# Reading a nanobody interface with methionine–tRNA ligase

The target, methionine–tRNA ligase: MEEAPVEEKKEEIPTEATYSDFAKLELKVGLVKSAEILEKSEKLLRLTVDFGTEERQVLSGIRKFYSPEDVVGKKFVFVTNLQRRKIMGLESQAMIMAAEDENGIVLLQPEKDITPGSKVC

The starting nanobody: QVQLQESGGGLVQPGGSLRLSCAASGFTSSNYFDSWVRQAPGEGREWVSSIYSGGGSTYYADSVKGRFTIARDNVKNTLYLLMDSLKSDDTAVYYCARVDYKTQKKSWGQGTQVTVSS

Predicted structure:
Amino acid sequence: MEEAPVEEKKEEIPTEATYSDFAKLELKVGLVKSAEILEKSEKLLRLTVDFGTEERQVLSGIRKFYSPEDVVGKKFVFVTNLQRRKIMGLESQAMIMAAEDENGIVLLQPEKDITPGSKVC
Amino acid sequence: QVQLQESGGGLVQPGGSLRLSCAASGFTSSNYFDSWVRQAPGEGREWVSSIYSGGGSTYYADSVKGRFTIARDNVKNTLYLLMDSLKSDDTAVYYCARVDYKTQKKSWGQGTQVTVSS
């Protein structure tokens, strides 16, 4: 553990991310091949997402803004190397990326068509 | 733009079978994603099954796994849904939909009624 900084005035300054910090994230385009509501959740959709060389299950709290038919067949941006977590006995294996404003959330898509599994940088 | 037309719906007894077809015509690419979606009276739409044109991977809602089979005939550009062991909860209007990745458009059919009743 390194020692605390000698300069007191930096305690509350937000940290800047380095390129090395950013490079630790794996961001990929995924194709949503299936989507279902989870009956016992008001917030979650369960997605099966194709990343080219593998498929993953994703649980996402987007149900208030997106129904299954809104997302099936579409390509979105995902983070694929976050620590996996279990929700309601199911493992979530990636995180779908969204933008948010006062009107709600909007999922992020490639501007033009691209192959599932393509790296996002 | 592709045009989609469903057919094959009808009245069937519980435990029976039906095959739905979705014929695609008009402009289409070779890179697309097809789905079946259903809507029961008074309810929202429910995704049922999908199939990707590249590689033919298939996906099913839990409520239909083991009973329904999605298939494509790429020569005839026709999507099928083979429905076995039908139950009253399967009563709905069934729609097909296609996302065409070259045109970036989603197209819907007009729907076909399936009624499961004794």
């Amino acid at each position: 553990m390194e020692e605390a900084p000698v300069e007191e005035k930096k305690e509350e300054i937000p940290t800047e991310a380095t390129y090395s910090d950013f490079a630790k994230l794996e961001l990929k385009v995924g194709l949503v091949k299936s989507a279902e509501i989870l009956e016992k959740s008001e917030k979650l959709l369960r997605l099966t997402v194709d990343f080219g060389t593998e498929e993953r299950q994703v649980l996402s709290g987007i149900r208030k803004f997106y129904s299954p038919e809104d997302v099936v067949g579409k390509k979105f941006v995902f983070v694929t190397n976050l620590q996996r977590r279990k929700i309601m006995g199911l493992e979530s294996q990636a995180m779908i990326m969204a933008a948010e404003d006062e009107n709600g959330i909007v999922l992020l898509q490639p501007e033009k068509d691209i192959t599932p599994g393509s790296k996002v940088c | 733009q592709v045009q989609l037309q469903e057919s094959g719906g009808g009245l069937v007894q519980p435990g029976g079978s039906l095959r739905l077809s979705c014929a695609a015509s008009g402009f289409t690419s070779s890179n697309y994603f097809d789905s079946w979606v259903r809507q029961a009276p008074g309810e929202g739409r429910e995704w049922v099954s999908s199939i990707y044109s590249g590689g033919g991977s298939t996906y099913y809602a839990d409520s239909v796994k083991g009973r329904f089979t999605i298939a494509r005939d790429n020569v005839k550009n026709t999507l099928y849904l083979l429905m076995d062991s039908l139950k009253s909860d399967d009563t709905a209007v069934y729609y097909c939909a296609r996302v065409d990745y070259k045109t970036q458009k989603k197209s819907w059919g007009q729907g076909t009624q399936v009624t499961v009743s004794s």

The site centers on the target's strand residues Leu31 to Glu36 and Val72 to Lys75. Around them lie Arg46, Thr48 and Glu55 on strands, Glu69 and Asp70 in a helix, and Asp113 in a loop. The nanobody covers this surface with framework residues and its three binding loops, CDR1 to CDR3.

The structures and binding outcomes here all come from computation, not measurement. Numbering is sequential along each chain, with no antibody scheme. Each variant is compared with the baseline, the best design so far.

## Y52D

The binder's Tyr52, in CDR2, rests against target Leu31 and Lys33. What happens when aspartate replaces it?

Prediction: The variant is predicted to bind far more tightly and becomes the baseline. Asp52 forms a salt bridge with target Lys33. Elsewhere, binder Gln104 gains a hydrogen bond to target Gln109, while binder Tyr101 loses contact with target Gly73 and Asp113. Pairing the lysine's charge probably outweighs the lost packing.

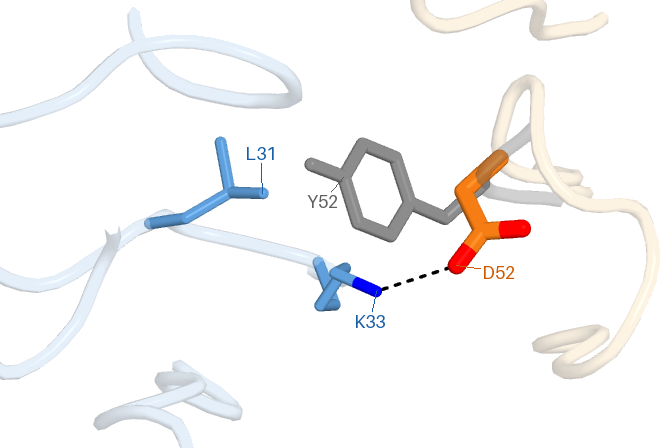
Y52D beside target Leu31 and Lys33, with the old side chain gray, the new one orange and target residues blue. Here and below, any dashes link polar atoms that lie close in one sampled model; the text follows the consensus of the predictions, so the two can differ.

## Y59E

Binder Tyr59, also in CDR2, lies across target Lys33, Ser34 and Glu55 and hydrogen-bonds to Glu55. How does glutamate fare here?

Prediction: It ranks far lower, and Tyr59 stays. The model cannot place the nanobody with confidence, so there are no new contacts to read. Plausibly, glutamate gives up the ring's packing and repels target Glu55.

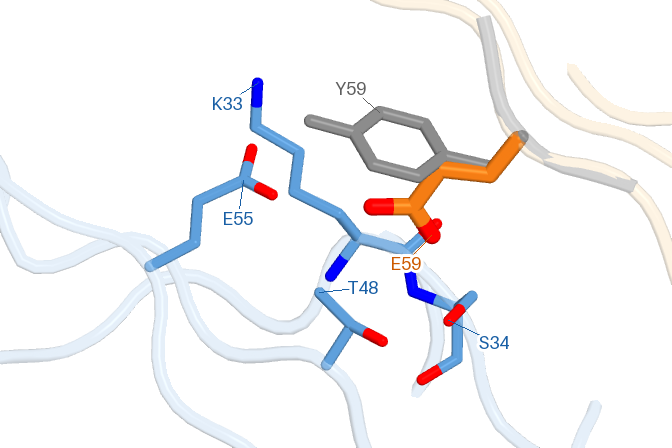
Y59E overlaid on the baseline pose, near target Lys33, Ser34, Thr48 and Glu55.

## F33L/K106R

Phe33 in CDR1 touches target Lys33, Val72 and Gly73, while Lys106 in CDR3 hydrogen-bonds to the backbone of target Glu69. What do leucine and arginine do in their places?

Prediction: The pair brings a predicted gain and is carried forward. Leu33 keeps the same neighbors. Arg106 retains the backbone bond and adds packing and a salt bridge with target Asp70, though it nears the target's positive Lys74. The bridge may explain the gain, but neither substitution is tested alone.

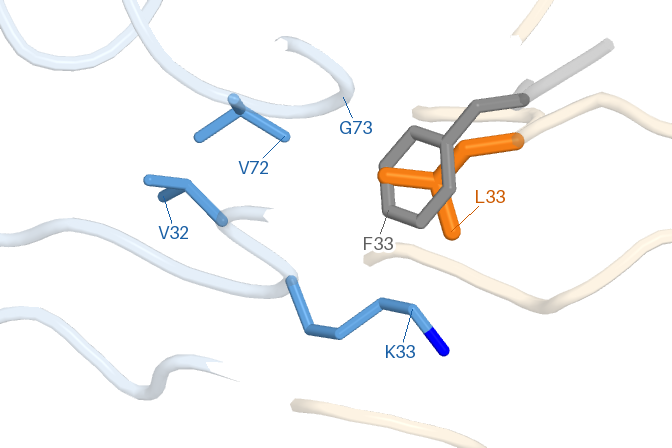
F33L among target Val32, Lys33, Val72 and Gly73.

## Y59E/Y101L/Q104Y

Binder Tyr59 still contacts target Lys33, Ser34 and Glu55. In CDR3, Tyr101 leans on target Leu31 and Gly73, and Gln104 hydrogen-bonds to target Gln109 and the Lys75 backbone. What if they become glutamate, leucine and tyrosine?

Prediction: By the model, this variant is much less likely to bind, and no reliable complex emerges. Y59E alone produces a large predicted loss, so little can be inferred about the CDR3 substitutions.

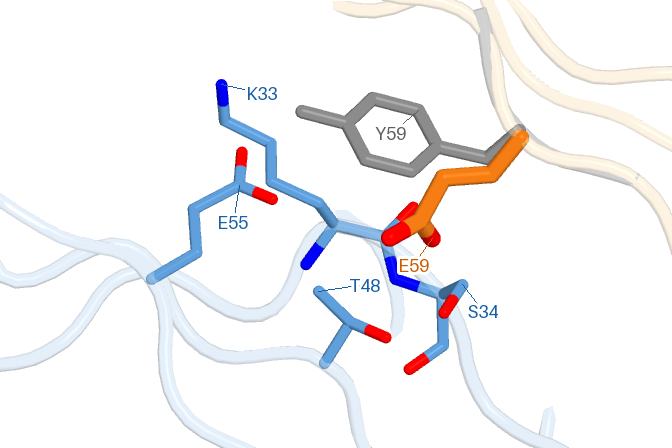
Y59E from this variant, laid onto the baseline pose by target Lys33, Ser34 and Glu55.

## S35V/Y59E

Ser35 in CDR1 only grazes target Val72. What follows when it becomes valine, while glutamate replaces binder Tyr59 over target Lys33, Ser34 and Glu55?

Prediction: A large predicted loss follows, with the nanobody's position unresolved. Whatever valine contributes, it does not offset the likely cost of Y59E.

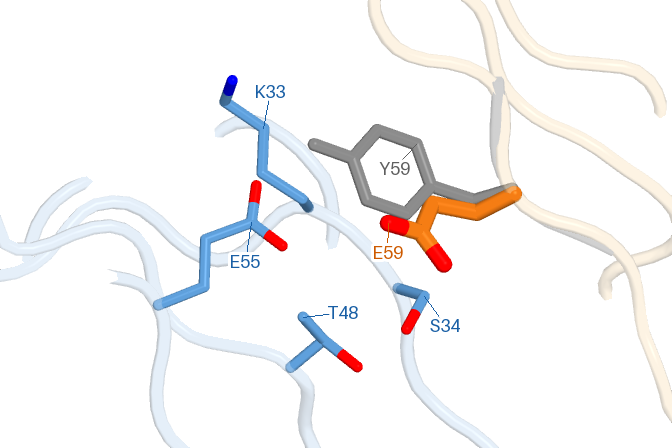
The Y59E part of S35V/Y59E on the baseline pose, with target Lys33, Ser34, Thr48 and Glu55.

## K102S/Q104L

Lys102 in CDR3 sits against target Asp113, and nearby Gln104 bonds to target Gln109 and the Lys75 backbone. How do serine and leucine compare?

Prediction: Together they are predicted to weaken binding greatly, leaving no trustworthy arrangement. Serine removes a positive charge beside an aspartate, and leucine's side chain cannot hydrogen-bond. Either could be responsible.

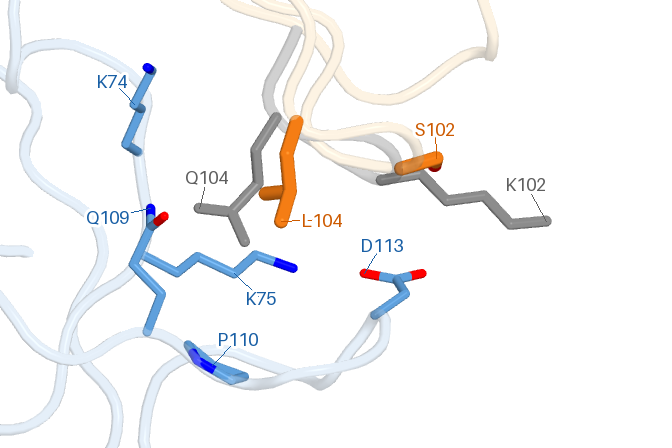
K102S/Q104L superimposed on the baseline pose, near target Lys75, Gln109 and Asp113.

## K102S/Q104T

Binder Lys102, next to target Asp113, again becomes serine. What if binder Gln104, the partner of target Lys75 and Gln109, becomes threonine?

Prediction: This pair also ranks far lower and cannot be placed reliably. Threonine is polar but may be too short to reach glutamine's partners. Alternatively, the shared K102S could account for both results.

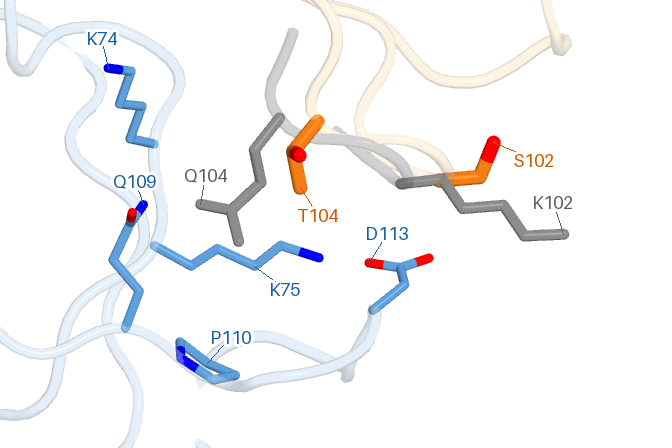
K102S/Q104T with target Lys74, Lys75, Gln109, Pro110 and Asp113.

## D52Y

Binder Asp52 pairs with target Lys33. What does returning to tyrosine do, now that the binder carries Leu33 and Arg106?

Prediction: The variant is predicted to bind far more weakly, so the baseline keeps Asp52. Its geometry is uncertain, but the result fits the idea that target Lys33 favors an acidic partner.

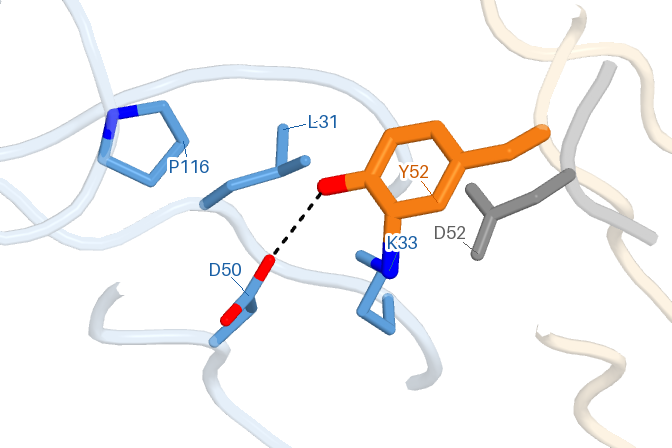
D52Y near target Leu31, Lys33, Asp50 and Pro116.

## L33F/D52Y/G55D

Binder Leu33 touches target Lys33, Val72 and Gly73, and binder Asp52 bridges to that lysine. Gly55 in CDR2 has no consistent contact. What comes of phenylalanine, tyrosine and aspartate at these positions?

Prediction: The combination is predicted to strengthen binding and becomes the baseline. Binder Asp55 takes over the salt bridge to target Lys33, despite lying near target Asp50, and binder Ser57 adds a hydrogen bond to the same lysine. Tyr52 again covers target Leu31 and Lys33, Phe33 keeps leucine's partners, and several CDR3 contacts shift.

Moving the acid probably lets the binder have both the charge pair and the aromatic packing, although L33F may also contribute.

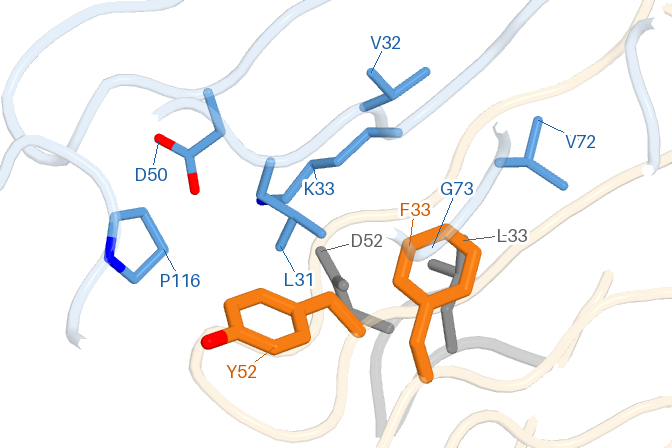
L33F and D52Y against target Leu31, Lys33, Val72 and Gly73.

## S50W/Y52L

Ser50 in CDR2 hydrogen-bonds to the backbone of target Lys33, and binder Tyr52 covers target Leu31 and Lys33. What is the effect of tryptophan and leucine?

Prediction: The result is a large predicted loss, without a dependable structure. Tryptophan may be too bulky where serine approaches the target backbone, though removing the tyrosine could matter too.

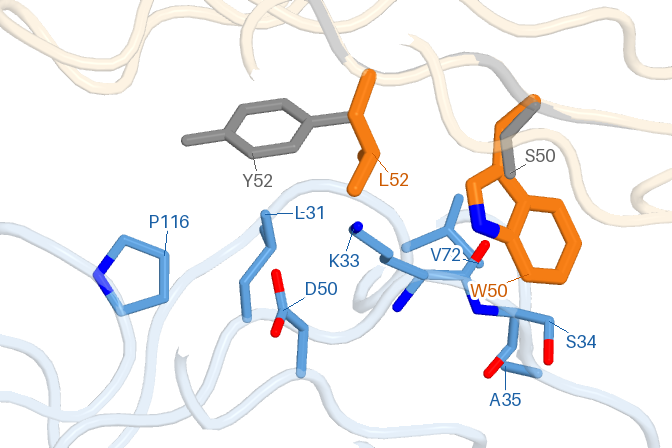
S50W/Y52L mapped onto the baseline pose, beside target Leu31, Lys33, Ser34 and Val72.

## Y52T/D55G/R106L

Binder Tyr52 and Asp55 both engage target Lys33, while binder Arg106 now bonds to the backbone of target Glu69 and Val72. What if they become threonine, glycine and leucine?

Prediction: The model finds binding much less likely and settles on no clear complex. The substitutions remove a ring, a salt-bridge partner and a hydrogen-bond donor at once, so their costs cannot be separated.

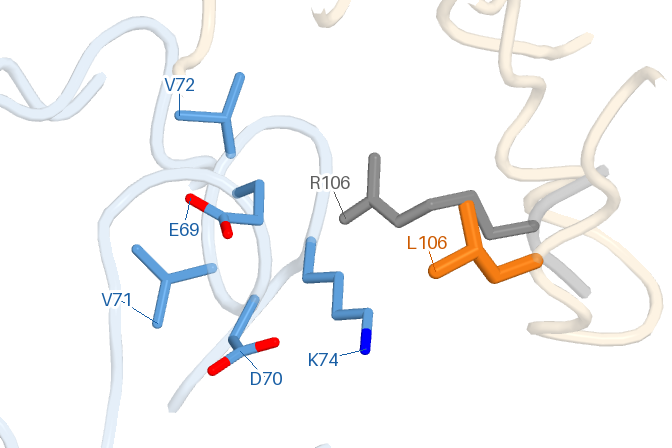
R106L beside target Glu69, Asp70, Val72 and Lys74.

## Y52T/D55G

Binder Tyr52 meets target Leu31 and Lys33, and binder Asp55 pairs with the lysine. How do threonine and glycine fare with Arg106 left in place?

Prediction: They still rank far below the baseline. Thr52 touches target Lys33 but not Leu31, and Gly55 makes no lasting contact. Binder Ser57 loses its bond to the lysine; binder Tyr59 gains one but slips off target Ser34 and Thr48. Losing both ring and acid appears costly even with the arginine retained.

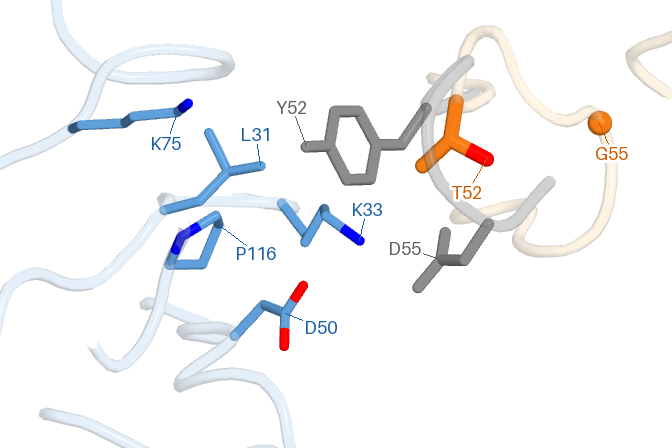
Y52T/D55G near target Leu31, Lys33 and Asp50.

## S35P/S50A/Y59F

Binder Ser35 brushes target Val72, binder Ser50 bonds to the target's Lys33 backbone, and binder Tyr59 bonds to target Glu55. What happens with proline, alanine and phenylalanine?

Prediction: This variant is predicted to bind much more weakly, and its placement is uncertain. Alanine and phenylalanine lack the hydroxyls that probably make those bonds, while proline could distort the nanobody's backbone.

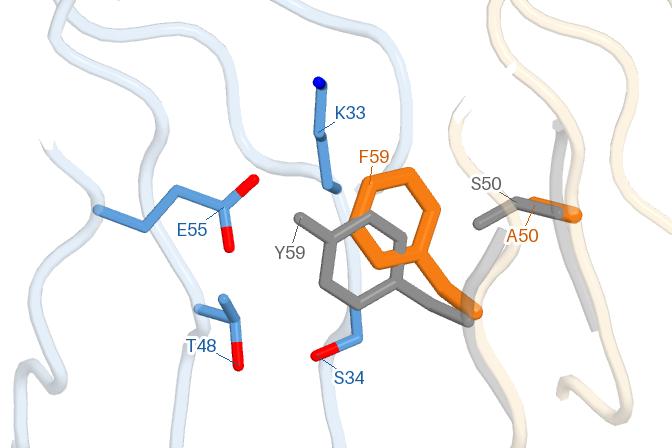
S50A and Y59F overlaid on the baseline pose, with target Lys33, Ser34, Thr48 and Glu55.

## Y52D/S57E/Q104T

In CDR2, Tyr52 rests on target Leu31 and Lys33, and Ser57 bonds to that lysine. Binder Gln104 now touches target Lys112 and bonds to the Asp113 backbone. Where do aspartate, glutamate and threonine leave the design?

Prediction: It ranks far lower. Asp52 bridges to target Lys33 as before, but Glu57 sits near the like-charged target Glu55, and Thr104 scarcely reaches target Lys74. With binder Asp55 already present, extra acids may bring more repulsion than attraction. Lost CDR3 contacts could also contribute.

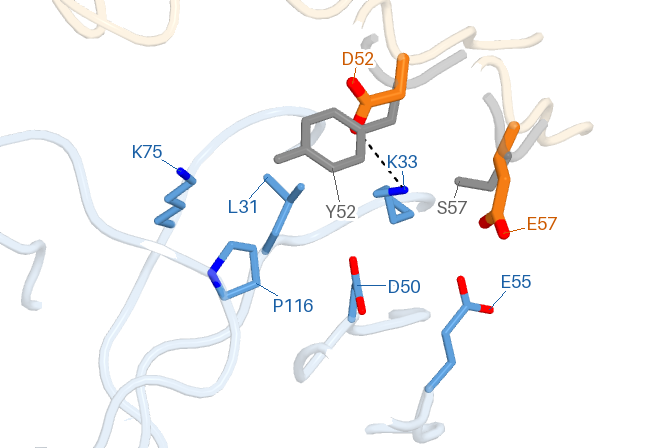
Y52D and S57E among target Leu31, Lys33, Asp50 and Glu55.

## F33I/Y101K/Q104L

Binder Phe33 contacts target Lys33, Val72 and Gly73. In CDR3, Tyr101 lies against target Gly73, Lys75 and Asp113, and Gln104 meets target Lys112 and Asp113. What do isoleucine, lysine and leucine change?

Prediction: They are predicted to weaken binding sharply, and no convincing complex results. Two rings disappear, and the new lysine may be repelled by target Lys75, but no single cause is isolated.

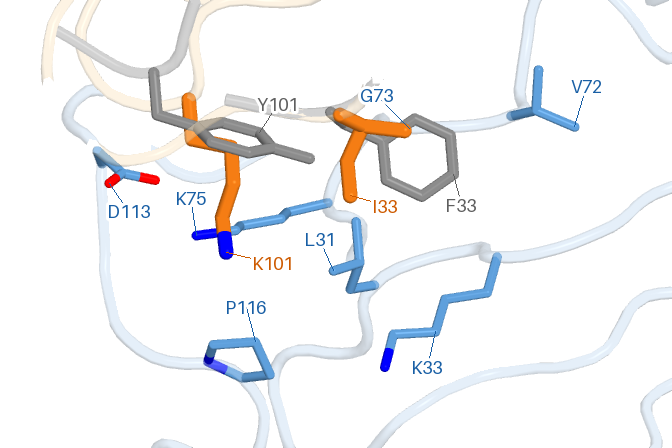
F33I and Y101K laid onto the baseline pose, near target Lys33, Val72, Gly73, Lys75 and Asp113.

## Y52Q

Binder Tyr52 lies against target Leu31 and Lys33. How does glutamine alone compare?

Prediction: It brings a predicted loss, and Tyr52 stays. Gln52 only skims both target residues. Binder Ser57 loses its bond to target Lys33, and binder Tyr59 leaves target Thr48. The ring seems useful even when binder Asp55 supplies the charge.

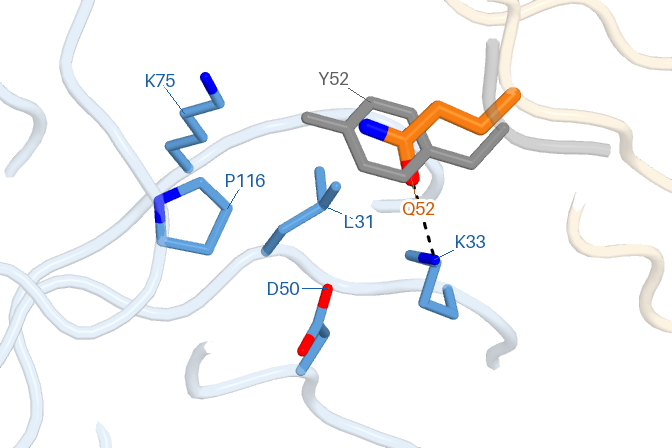
Y52Q beside target Leu31, Lys33, Asp50, Lys75 and Pro116.

## The resulting design: G55D/K106R

The best design overall comes from the L33F/D52Y/G55D variant: QVQLQESGGGLVQPGGSLRLSCAASGFTSSNYFDSWVRQAPGEGREWVSSIYSGDGSTYYADSVKGRFTIARDNVKNTLYLLMDSLKSDDTAVYYCARVDYKTQKRSWGQGTQVTVSS

Positions 33 and 52 have returned to their starting residues, leaving G55D/K106R as the net change. The design ranks far higher than the start, and its interface is predicted with confidence.

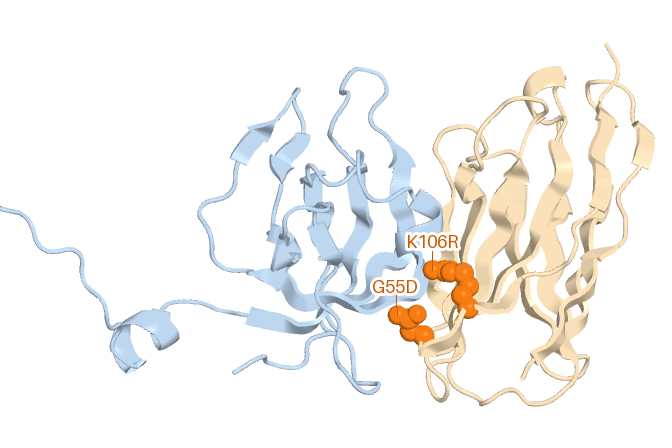
The whole final complex, with the target pale blue, the binder pale orange and the G55D/K106R side chains as orange spheres.

## What this target wants

The predictions favor an acidic partner for target Lys33, with aromatic packing around it. Aspartate at binder position 52 or 55 can supply the charge. The top design uses 55, sets Phe33, Tyr52 and Tyr59 against the lysine, and hydrogen-bonds to it through the small Ser50 and Ser57. Leucine also appears workable at binder position 33.

In CDR3, the favored design has aromatic Tyr101 over target Gly73 and Lys75, with the long polar Gln104 and Arg106 bonding to target backbone. These positions change only in combinations, so their individual value is less certain. Framework Arg45, Trp47 and Asp62 also make contacts but are never varied.

The predictions argue against glutamate at binder position 59, near target Glu55, and against leaving target Lys33 without an acid. Once binder Asp55 is present, they favor keeping the ring at 52. More tentatively, they disfavor further acids in CDR2, bulk at position 50, and replacing Lys102 and Gln104 together.